The starting design is an antibody Fv that sits on bacterial ribosomal protein uL23. Heavy CDR3 runs along the target's N-terminal stretch and reaches a neighbouring helix, heavy CDR1 and CDR2 cover a hydrophobic patch, and the light chain makes little contact. Structures and binding effects here are all predictions and may be mistaken.

Target: MNRPVSEVLVAPVLSEKSVTMKDTQNRYTFKVCSAANKVDIKKAVETLFKVKVDKVRTMNFMGKMHKVGRYEGRRSDWKKAVVTVKAGQKIDLTDLPK

Starting design, numbered sequentially along each chain: VH: EVQLVESGGGLVQPGGSLRLSCAASGYTFIFYSMNWVRQAPGKGLEWVGDIIALIGRTNYNQNFKDRFTISRDKSKNTAYLQMNSLRAEDTAVYYCARGELYFSGTQTLDYWGQGTLVTVSS VL: DIQMTQSPSSLSASVGDRVTITCRASESLSEDLIHGLNWFQQKPGKAPKLLIYSVSKLQSGVPSRFSGSGSGTDFTLTISSLQPEDFATYYCHQGSIDSNAFGQGTKVEIK

Backbone model:
């Protein structure tokens, strides 16, 4: 499926934990669209960063339930991905604007 | 609102140099490419080159690769076109255009700046 | 590198006419590369505006009288009923991160 890279990758995640995984395990964390699957995420990262992705792990988060009167609605789901890049290749995320 | 604003154009003598800027706003700069496209008076569009904003990888039209250099500053959401050894035939309006990148490696130039005029004349 | 050859270089037409502009790639576009086939409109003194991307997909805000088609080496932009605001120059474009080529342009003039 030929999709825009920008519809899959939402933002890098730059926490102390994610930076440690980057530095020690060559693993990079991104917030991704909830509809994105592992294949989409792999392709988007490989296309944008010109690297080979060995593994993608996702963590799905369901949107919180929101009640309006006697009706219930659901906020948007969201997802994180941890992407393992081939040994010897790196992605530089350290100087990104917010 | 995606906005691209070129600046730095002007009159320059043959053999001179000029640096153009393209300031981007309203989107996540690093997930796109930035393209420079020029148009000589009364002529068609000519692609100069591009840069992948995050990694700084550039590609050039062969006609320009020895004289023109594309760069960017991620912290300022700005791309640059350094033009050296300018000739009369480099007289043109220079546009920047955002490239939406697709999985296949293709791109579309979906937003353009207003252009900045470069005149190379004695 | 892929080169794009556009025809005609200019044409004259009346409001309401059906206008067809063609673009030929120097080699057959692969399934991946064909998605980088785009069309632009440019009015005098203005920046180009994206009309059609991925051969046939209409950019947001572009009237439905514009359509694109094609495969292999041959691609077409069609304006089903020309309006006064459609008098402009049109460019095809094959875009990839590694290489970008524009056709030489087609000027559409009022008859």
């Amino acid at each position: 499926m030929n999709r825009p890279v920008s519809e899959v990758l939402v933002a890098p995640v730059l926490s102390e934990k994610s930076v440690t995984m980057k530095d020690t395990q060559n693993r990079y964390t991104f917030k991704v669209c909830s509809a994105a699957n592992k294949v989409d995420i792999k392709k988007a990262v490989e296309t944008l960063f010109k690297v080979k992705v060995d593994k993608v792990r996702t963590m799905n988060f369901m949107g919180k339930m929101h009640k309006v009167g006697r009706y219930e609605g659901r906020r948007s789901d969201w997802k994180k991905a941890v992407v393992t890049v081939k040994a010897g290749q790196k992605i530089d995320l350290t100087d990104l604007p917010k | 609102e995606v906005q691209l604003v070129e600046s730095g154009g002007g009159l320059v003598q043959p053999g001179g140099s000029l640096r153009l800027s393209c300031a981007a706003s309203g989107y996540t700069f690093i997930f796109y490419s930035m393209n420079w496209v020029r148009q000589a008076p009364g002529k068609g569009l000519e692609w100069v080159g591009d840069i992948i904003a995050l990694i700084g990888r550039t590609n050039y039209n062969q006609n320009f690769k020895d004289r023109f250099t594309i760069s960017r500053d991620k912290s300022k959401n700005t791309a640059y076109l350094q033009m050296n050894s300018l000739r009369a035939e480099d007289t043109a309006v220079y546009y920047c255009a955002r490239g939406e990148l697709y999985f296949s490696g293709t791109q579309t130039l979906d937003y353009w700046g207003q252009g900045t005029l470069v005149t190379v004349s004695s | 590198d892929i080169q794009m050859t556009q025809s005609p270089s200019s044409l004259s037409a009346s409001v309401g006419d059906r206008v067809t502009i063609t673009c030929r790639a120097s080699e057959s576009l692969s399934e991946d590369l064909i998605h980088g086939l785009n069309w632009f409109q440019q009015k005098p003194g203005k920046a180009p505006k994206l009309l059609i991307y991925s051969v046939s997909k209409l950019q947001s805000g572009v009237p439905s009288r514009f359509s694109g088609s094609g495969s292999g080496t041959d691609f077409t932009l069609t304006i089903s009923s020309l309006q006064p605001e459609d008098f402009a120059t049109y460019y095809c474009h094959q875009g990839s991160i590694d290489s970008n080529a524009f056709g030489q342009g087609t000027k559409v003039e009022i008859k």

The first step swaps light leucine 33 to aspartate, and predicted affinity holds steady. Neither side chain keeps contact with the target from this CDR1 position. The starting design stays.

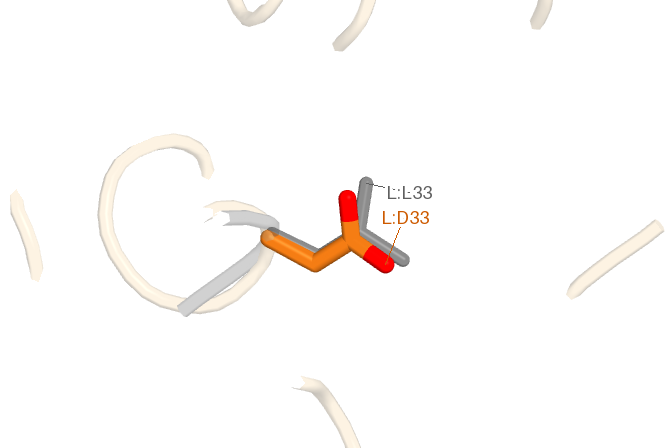
Light leucine 33 to aspartate, with the old side chain gray, the new one orange, and no target residue (blue in other close-ups) near enough to draw. These views use one predicted model apiece and draw its polar contacts as dashes; some don't hold up in repeat predictions, and the text doesn't count them.

Changing heavy isoleucine 55 to valine, tyrosine 102 to serine and phenylalanine 103 to tyrosine is expected to reduce affinity. Heavy Ile55 originally touches target Phe49, Tyr102 lies along target Asn2, Arg3 and Pro4, and Phe103 sits between the target's N-terminal stretch and its helix at Asp40, Lys43 and Ala44. The variant cannot be placed reliably, so the cause is unclear, and it is dropped.

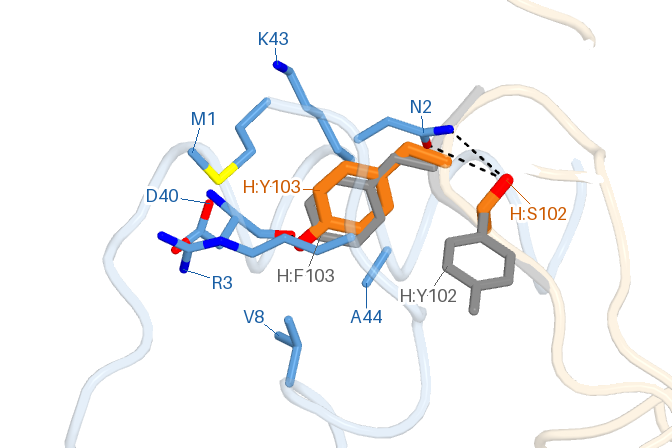
Heavy phenylalanine 103 to tyrosine and tyrosine 102 to serine, near target Asn2, Arg3 and Asp40.

With heavy tyrosine 32 to serine, isoleucine 55 to valine and tyrosine 102 to phenylalanine, expected binding is about unchanged. Heavy Ser32 loses tyrosine's hydrogen bond to target Ser6, while Val55 and Phe102 keep their target partners. The hydroxyl at heavy 102 looks dispensable. Nothing is carried forward.

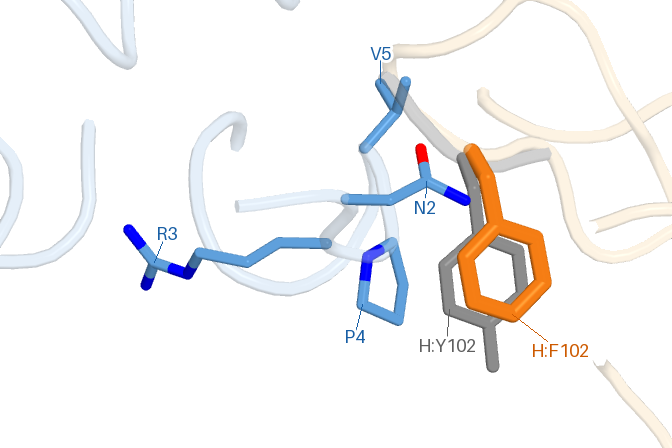
Heavy tyrosine 102 to phenylalanine, beside target Asn2, Arg3, Pro4 and Val5.

Heavy arginine 57 to threonine, tyrosine 102 to leucine and phenylalanine 103 to tyrosine give a design that is less likely to bind, by the model. It is set aside. Removing heavy Arg57 should relieve repulsion with target Lys50, but the pose is too uncertain to read. Like the earlier weakened variant, this one both loses the ring at heavy 102 and gains tyrosine at 103.

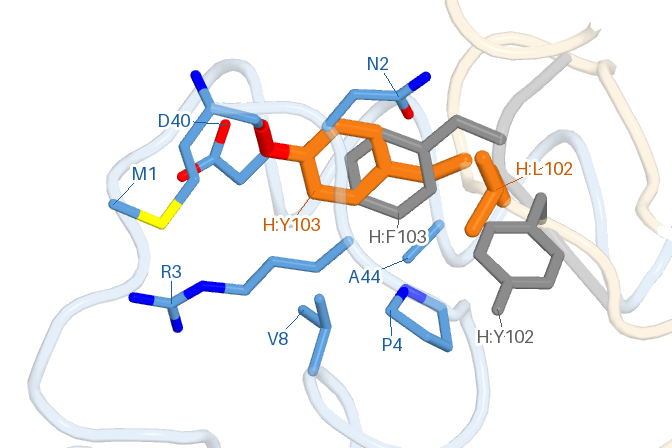
Heavy phenylalanine 103 to tyrosine and tyrosine 102 to leucine, near target Arg3, Pro4 and Asp40.

Next come heavy arginine 57 to tyrosine, glutamate 100 to leucine and phenylalanine 103 to tyrosine, leaving predicted affinity level. Heavy Tyr57 meets target Lys50 without the like charge, and Leu100 keeps target Pro4 but loses the bond to Ser6. Heavy Tyr103 hydrogen-bonds to target Asp40 and the Met1 backbone. Tyrosine can therefore fit here, which shifts suspicion for the earlier losses toward heavy 102. The starting design remains the best so far.

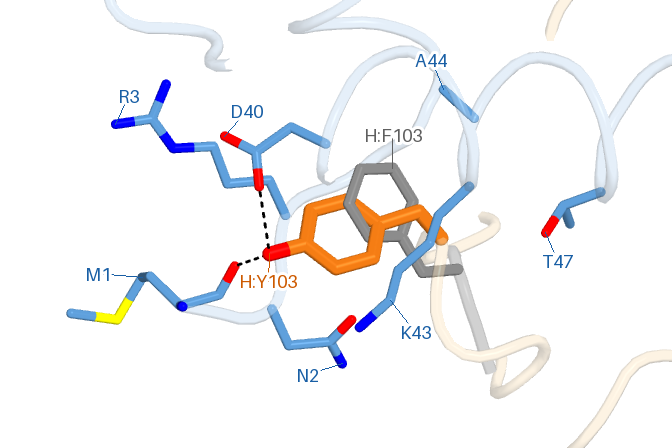
Heavy phenylalanine 103 to tyrosine, among target Met1, Arg3, Asp40 and Lys43.

Swapping heavy isoleucine 30 to asparagine, light aspartate 32 to serine and light leucine 33 to aspartate is expected to enhance affinity. Heavy 30 moves from target Leu96 to Pro97, and heavy Lys74 gains a hydrogen bond to the target's Asp95 backbone. Neither light residue has a lasting contact. A polar residue may suit this edge, but no swap can be credited individually. All three are kept.

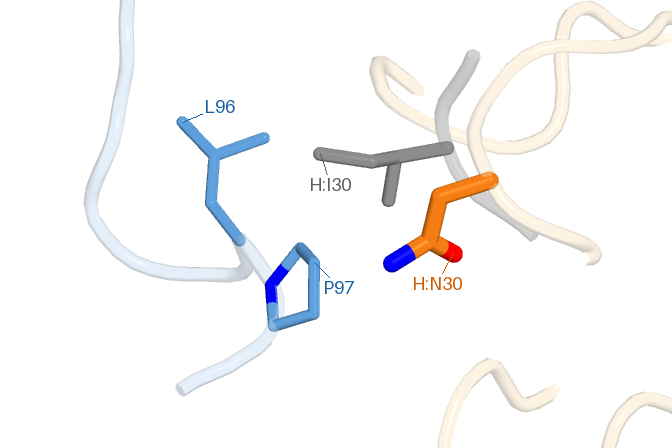
Heavy isoleucine 30 to asparagine, beside target Leu96 and Pro97.

After heavy asparagine 30 to threonine, heavy tyrosine 102 to glutamine and light aspartate 98 to tryptophan, predicted affinity falls sharply. No dependable pose emerges. Heavy 102 again loses its ring, although removing the target Pro97 contact of heavy Asn30 or adding bulk to light CDR3 could also matter. These swaps are discarded.

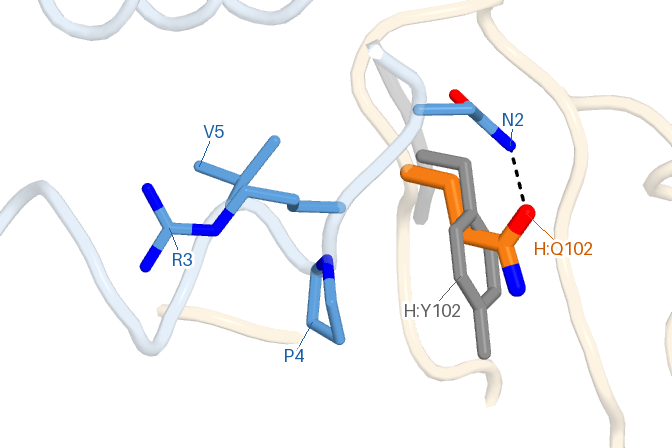
Heavy tyrosine 102 to glutamine, beside target Asn2, Arg3 and Pro4.

Heavy phenylalanine 103 to threonine, on its own, is expected to make a stronger binder. Threonine gives up the ring's contacts with target Val5, Val8 and Asp40, but still touches Arg3, Lys43 and Ala44. Its hydroxyl hydrogen-bonds to the backbone of target Met1 and Arg3, which plausibly repays the lost surface. Elsewhere, heavy Lys74 forms a salt bridge with target Asp95. This becomes the best design so far.

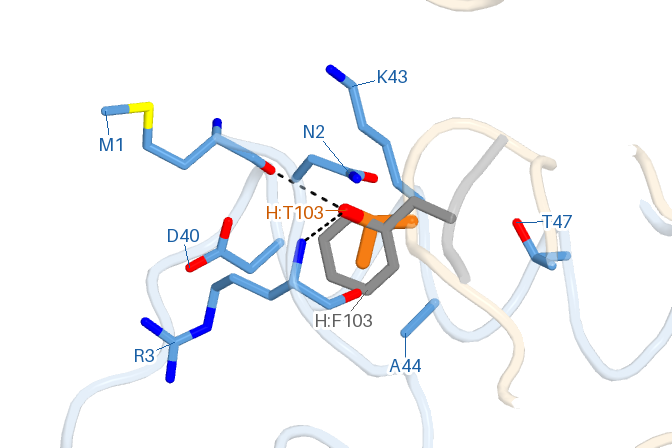
Heavy phenylalanine 103 to threonine, among target Met1, Arg3, Lys43 and Ala44.

With heavy phenylalanine 29 to alanine and light isoleucine 34 to glycine, predicted affinity rises. Neither position holds the target before or after, so the effect is probably indirect, perhaps through loop shape. Neighbouring heavy Phe31 shifts from target Ser6 and Pro97 onto Val5, Leu9 and Val10, a more hydrophobic setting for its ring. Both swaps are carried forward.

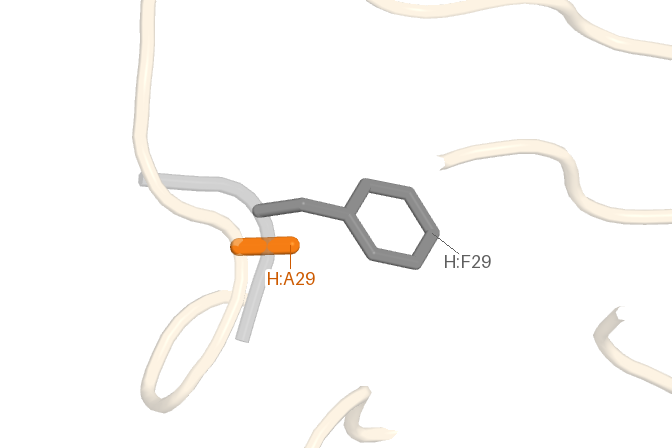
Heavy phenylalanine 29 to alanine, with the old binder overlaid on the new pose and no target residue near enough to draw.

Heavy glycine 105 to aspartate is expected to reduce affinity greatly. Glycine only grazes target Thr47, and aspartate hydrogen-bonds to it. However, heavy Thr103, Ser104 and Thr106 each lose an interaction with target Asn2. The loop probably needs glycine's small size or backbone freedom to hold the N-terminus, so glycine stays.

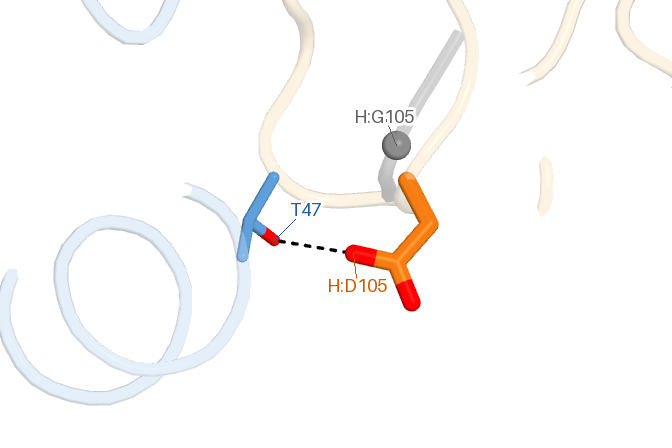
Heavy glycine 105 to aspartate, beside target Thr47.

Combining heavy tyrosine 32 to threonine, leucine 54 to methionine and tyrosine 102 to leucine yields what is expected to be a weaker binder. Heavy Thr32 loses target Ser6, while Met54 adds target Pro97 to Pro12 and Leu96. Heavy Leu102 keeps tyrosine's partners, but Ser104 and Thr106 loosen from target Asn2. Losing Ser6 was tolerated earlier, making the missing ring at heavy 102 the likelier cause. None is kept.

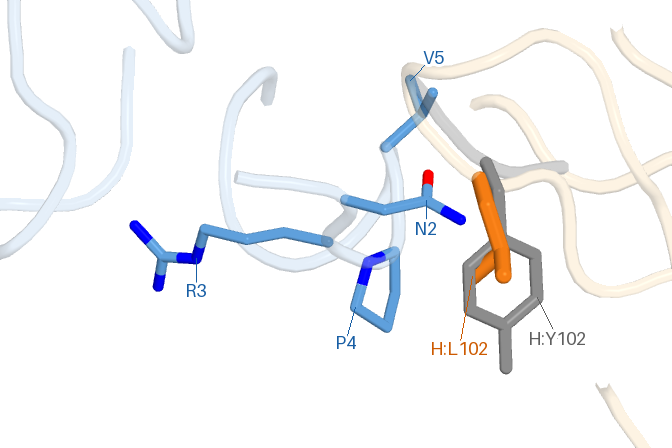
Heavy tyrosine 102 to leucine, beside target Asn2, Arg3 and Pro4.

For heavy phenylalanine 31 to valine with tyrosine 102 to tryptophan, predicted affinity hardly moves. Heavy Val31 reaches only target Val5 and Ser6, giving up Leu9, Val10, Ala11 and Leu48. Heavy Trp102 covers the same target residues as tyrosine. Either both swaps are tolerated or they offset each other. The best design so far stands.

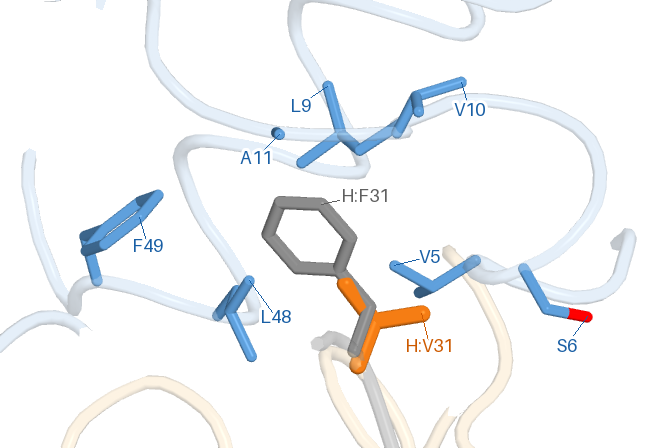
Heavy phenylalanine 31 to valine, near target Val5, Leu9, Val10 and Leu48.

Heavy asparagine 30 to isoleucine, heavy threonine 103 to isoleucine and light serine 32 to aspartate leave the design about as likely to bind, by the model. Heavy Ile30 still touches target Pro97, and light 32 stays clear. Heavy Ile103 trades the hydroxyl's bonds for contact with target Val5 and Asp40, suggesting that a compact, branched shape works with or without polarity. The swaps are not adopted.

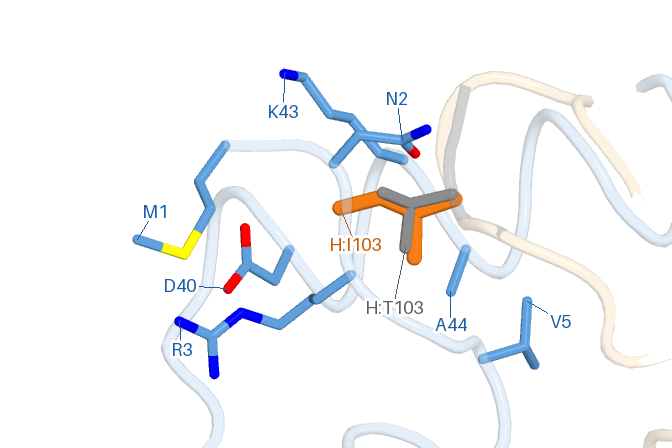
Heavy threonine 103 to isoleucine, among target Arg3, Val5, Asp40 and Ala44.

When heavy asparagine 30 to threonine, heavy threonine 103 to glycine and light glutamate 31 to serine come together, predicted affinity falls. Heavy 30 lets go of target Pro97, and light 31 loses its faint contact with target Asn2. Heavy Gly103 keeps the backbone hydrogen bonds but has no side chain to set against target Arg3, Lys43 and Ala44. That gap is a likely contributor, and the variant is dropped.

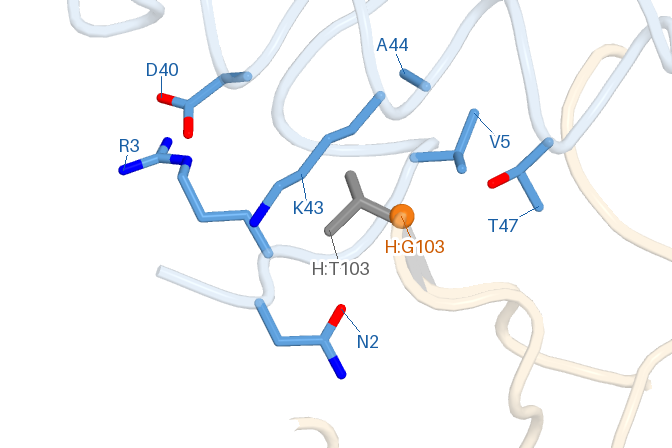
Heavy threonine 103 to glycine, near target Arg3, Lys43 and Ala44.

Light isoleucine 97 to glutamate makes the design less likely to bind, by the model. This CDR3 isoleucine rests against target Thr47 and Leu48, whereas glutamate forms a salt bridge with target Lys50. The charge pair apparently cannot replace the hydrophobic contact, so isoleucine is retained.

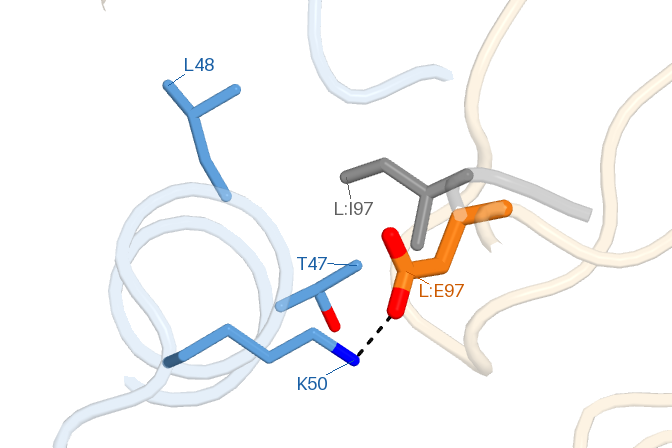
Light isoleucine 97 to glutamate, beside target Thr47, Leu48 and Lys50.

Heavy serine 104 to threonine is expected to leave affinity much the same. Both residues hydrogen-bond to target Asn2 through backbone and side chain, and the extra methyl finds no new partner. Serine stays.

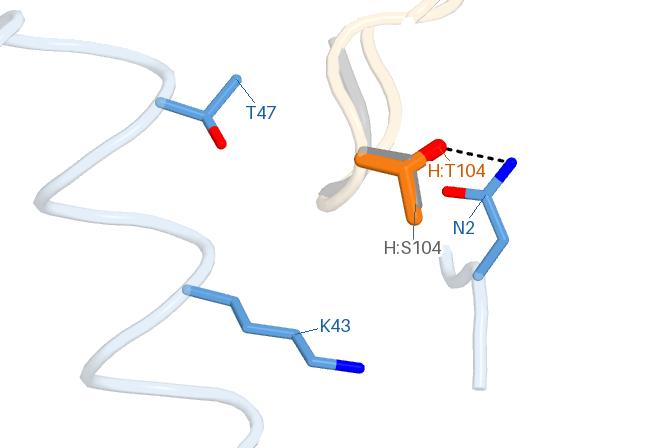
Heavy serine 104 to threonine, near target Asn2, Lys43 and Thr47.

The best design overall carries heavy Ala29, Asn30 and Thr103 with light Ser32, Asp33 and Gly34. It is expected to be a much stronger binder than the start, and its interface is confidently modelled.

Final design: VH: EVQLVESGGGLVQPGGSLRLSCAASGYTANFYSMNWVRQAPGKGLEWVGDIIALIGRTNYNQNFKDRFTISRDKSKNTAYLQMNSLRAEDTAVYYCARGELYTSGTQTLDYWGQGTLVTVSS VL: DIQMTQSPSSLSASVGDRVTITCRASESLSESDGHGLNWFQQKPGKAPKLLIYSVSKLQSGVPSRFSGSGSGTDFTLTISSLQPEDFATYYCHQGSIDSNAFGQGTKVEIK

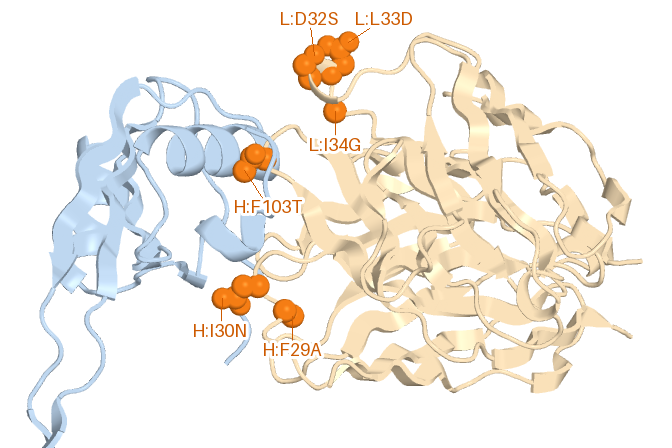
The final complex, with the target pale blue, the binder pale orange and the changed side chains as orange spheres.

Against this target, the predictions favor a heavy CDR3 that pairs with the backbone of target Arg3 and Val5 and hydrogen-bonds to Asn2. They favor an aromatic ring at heavy 102: every variant without one is predicted to be weaker, though that swap never comes alone. They also favor a compact, branched residue such as threonine at heavy 103, a small hydroxyl side chain at 104 and glycine at 105.

Around that core, the modelled interface uses hydrophobic residues at light 97 against target Thr47 and Leu48, and at heavy 31, 54 and 55 against target Val5, Pro12, Phe49 and Leu96. Heavy Arg72 pairs with target Asp95, and light Asp98 with target Lys50. Smaller residues at heavy 29 and light 34 are favored as a pair.

The predictions argue against removing the side chain at heavy 103, and against gaining a single polar contact at the cost of the hold on target Asn2 or the hydrophobic contact at light 97.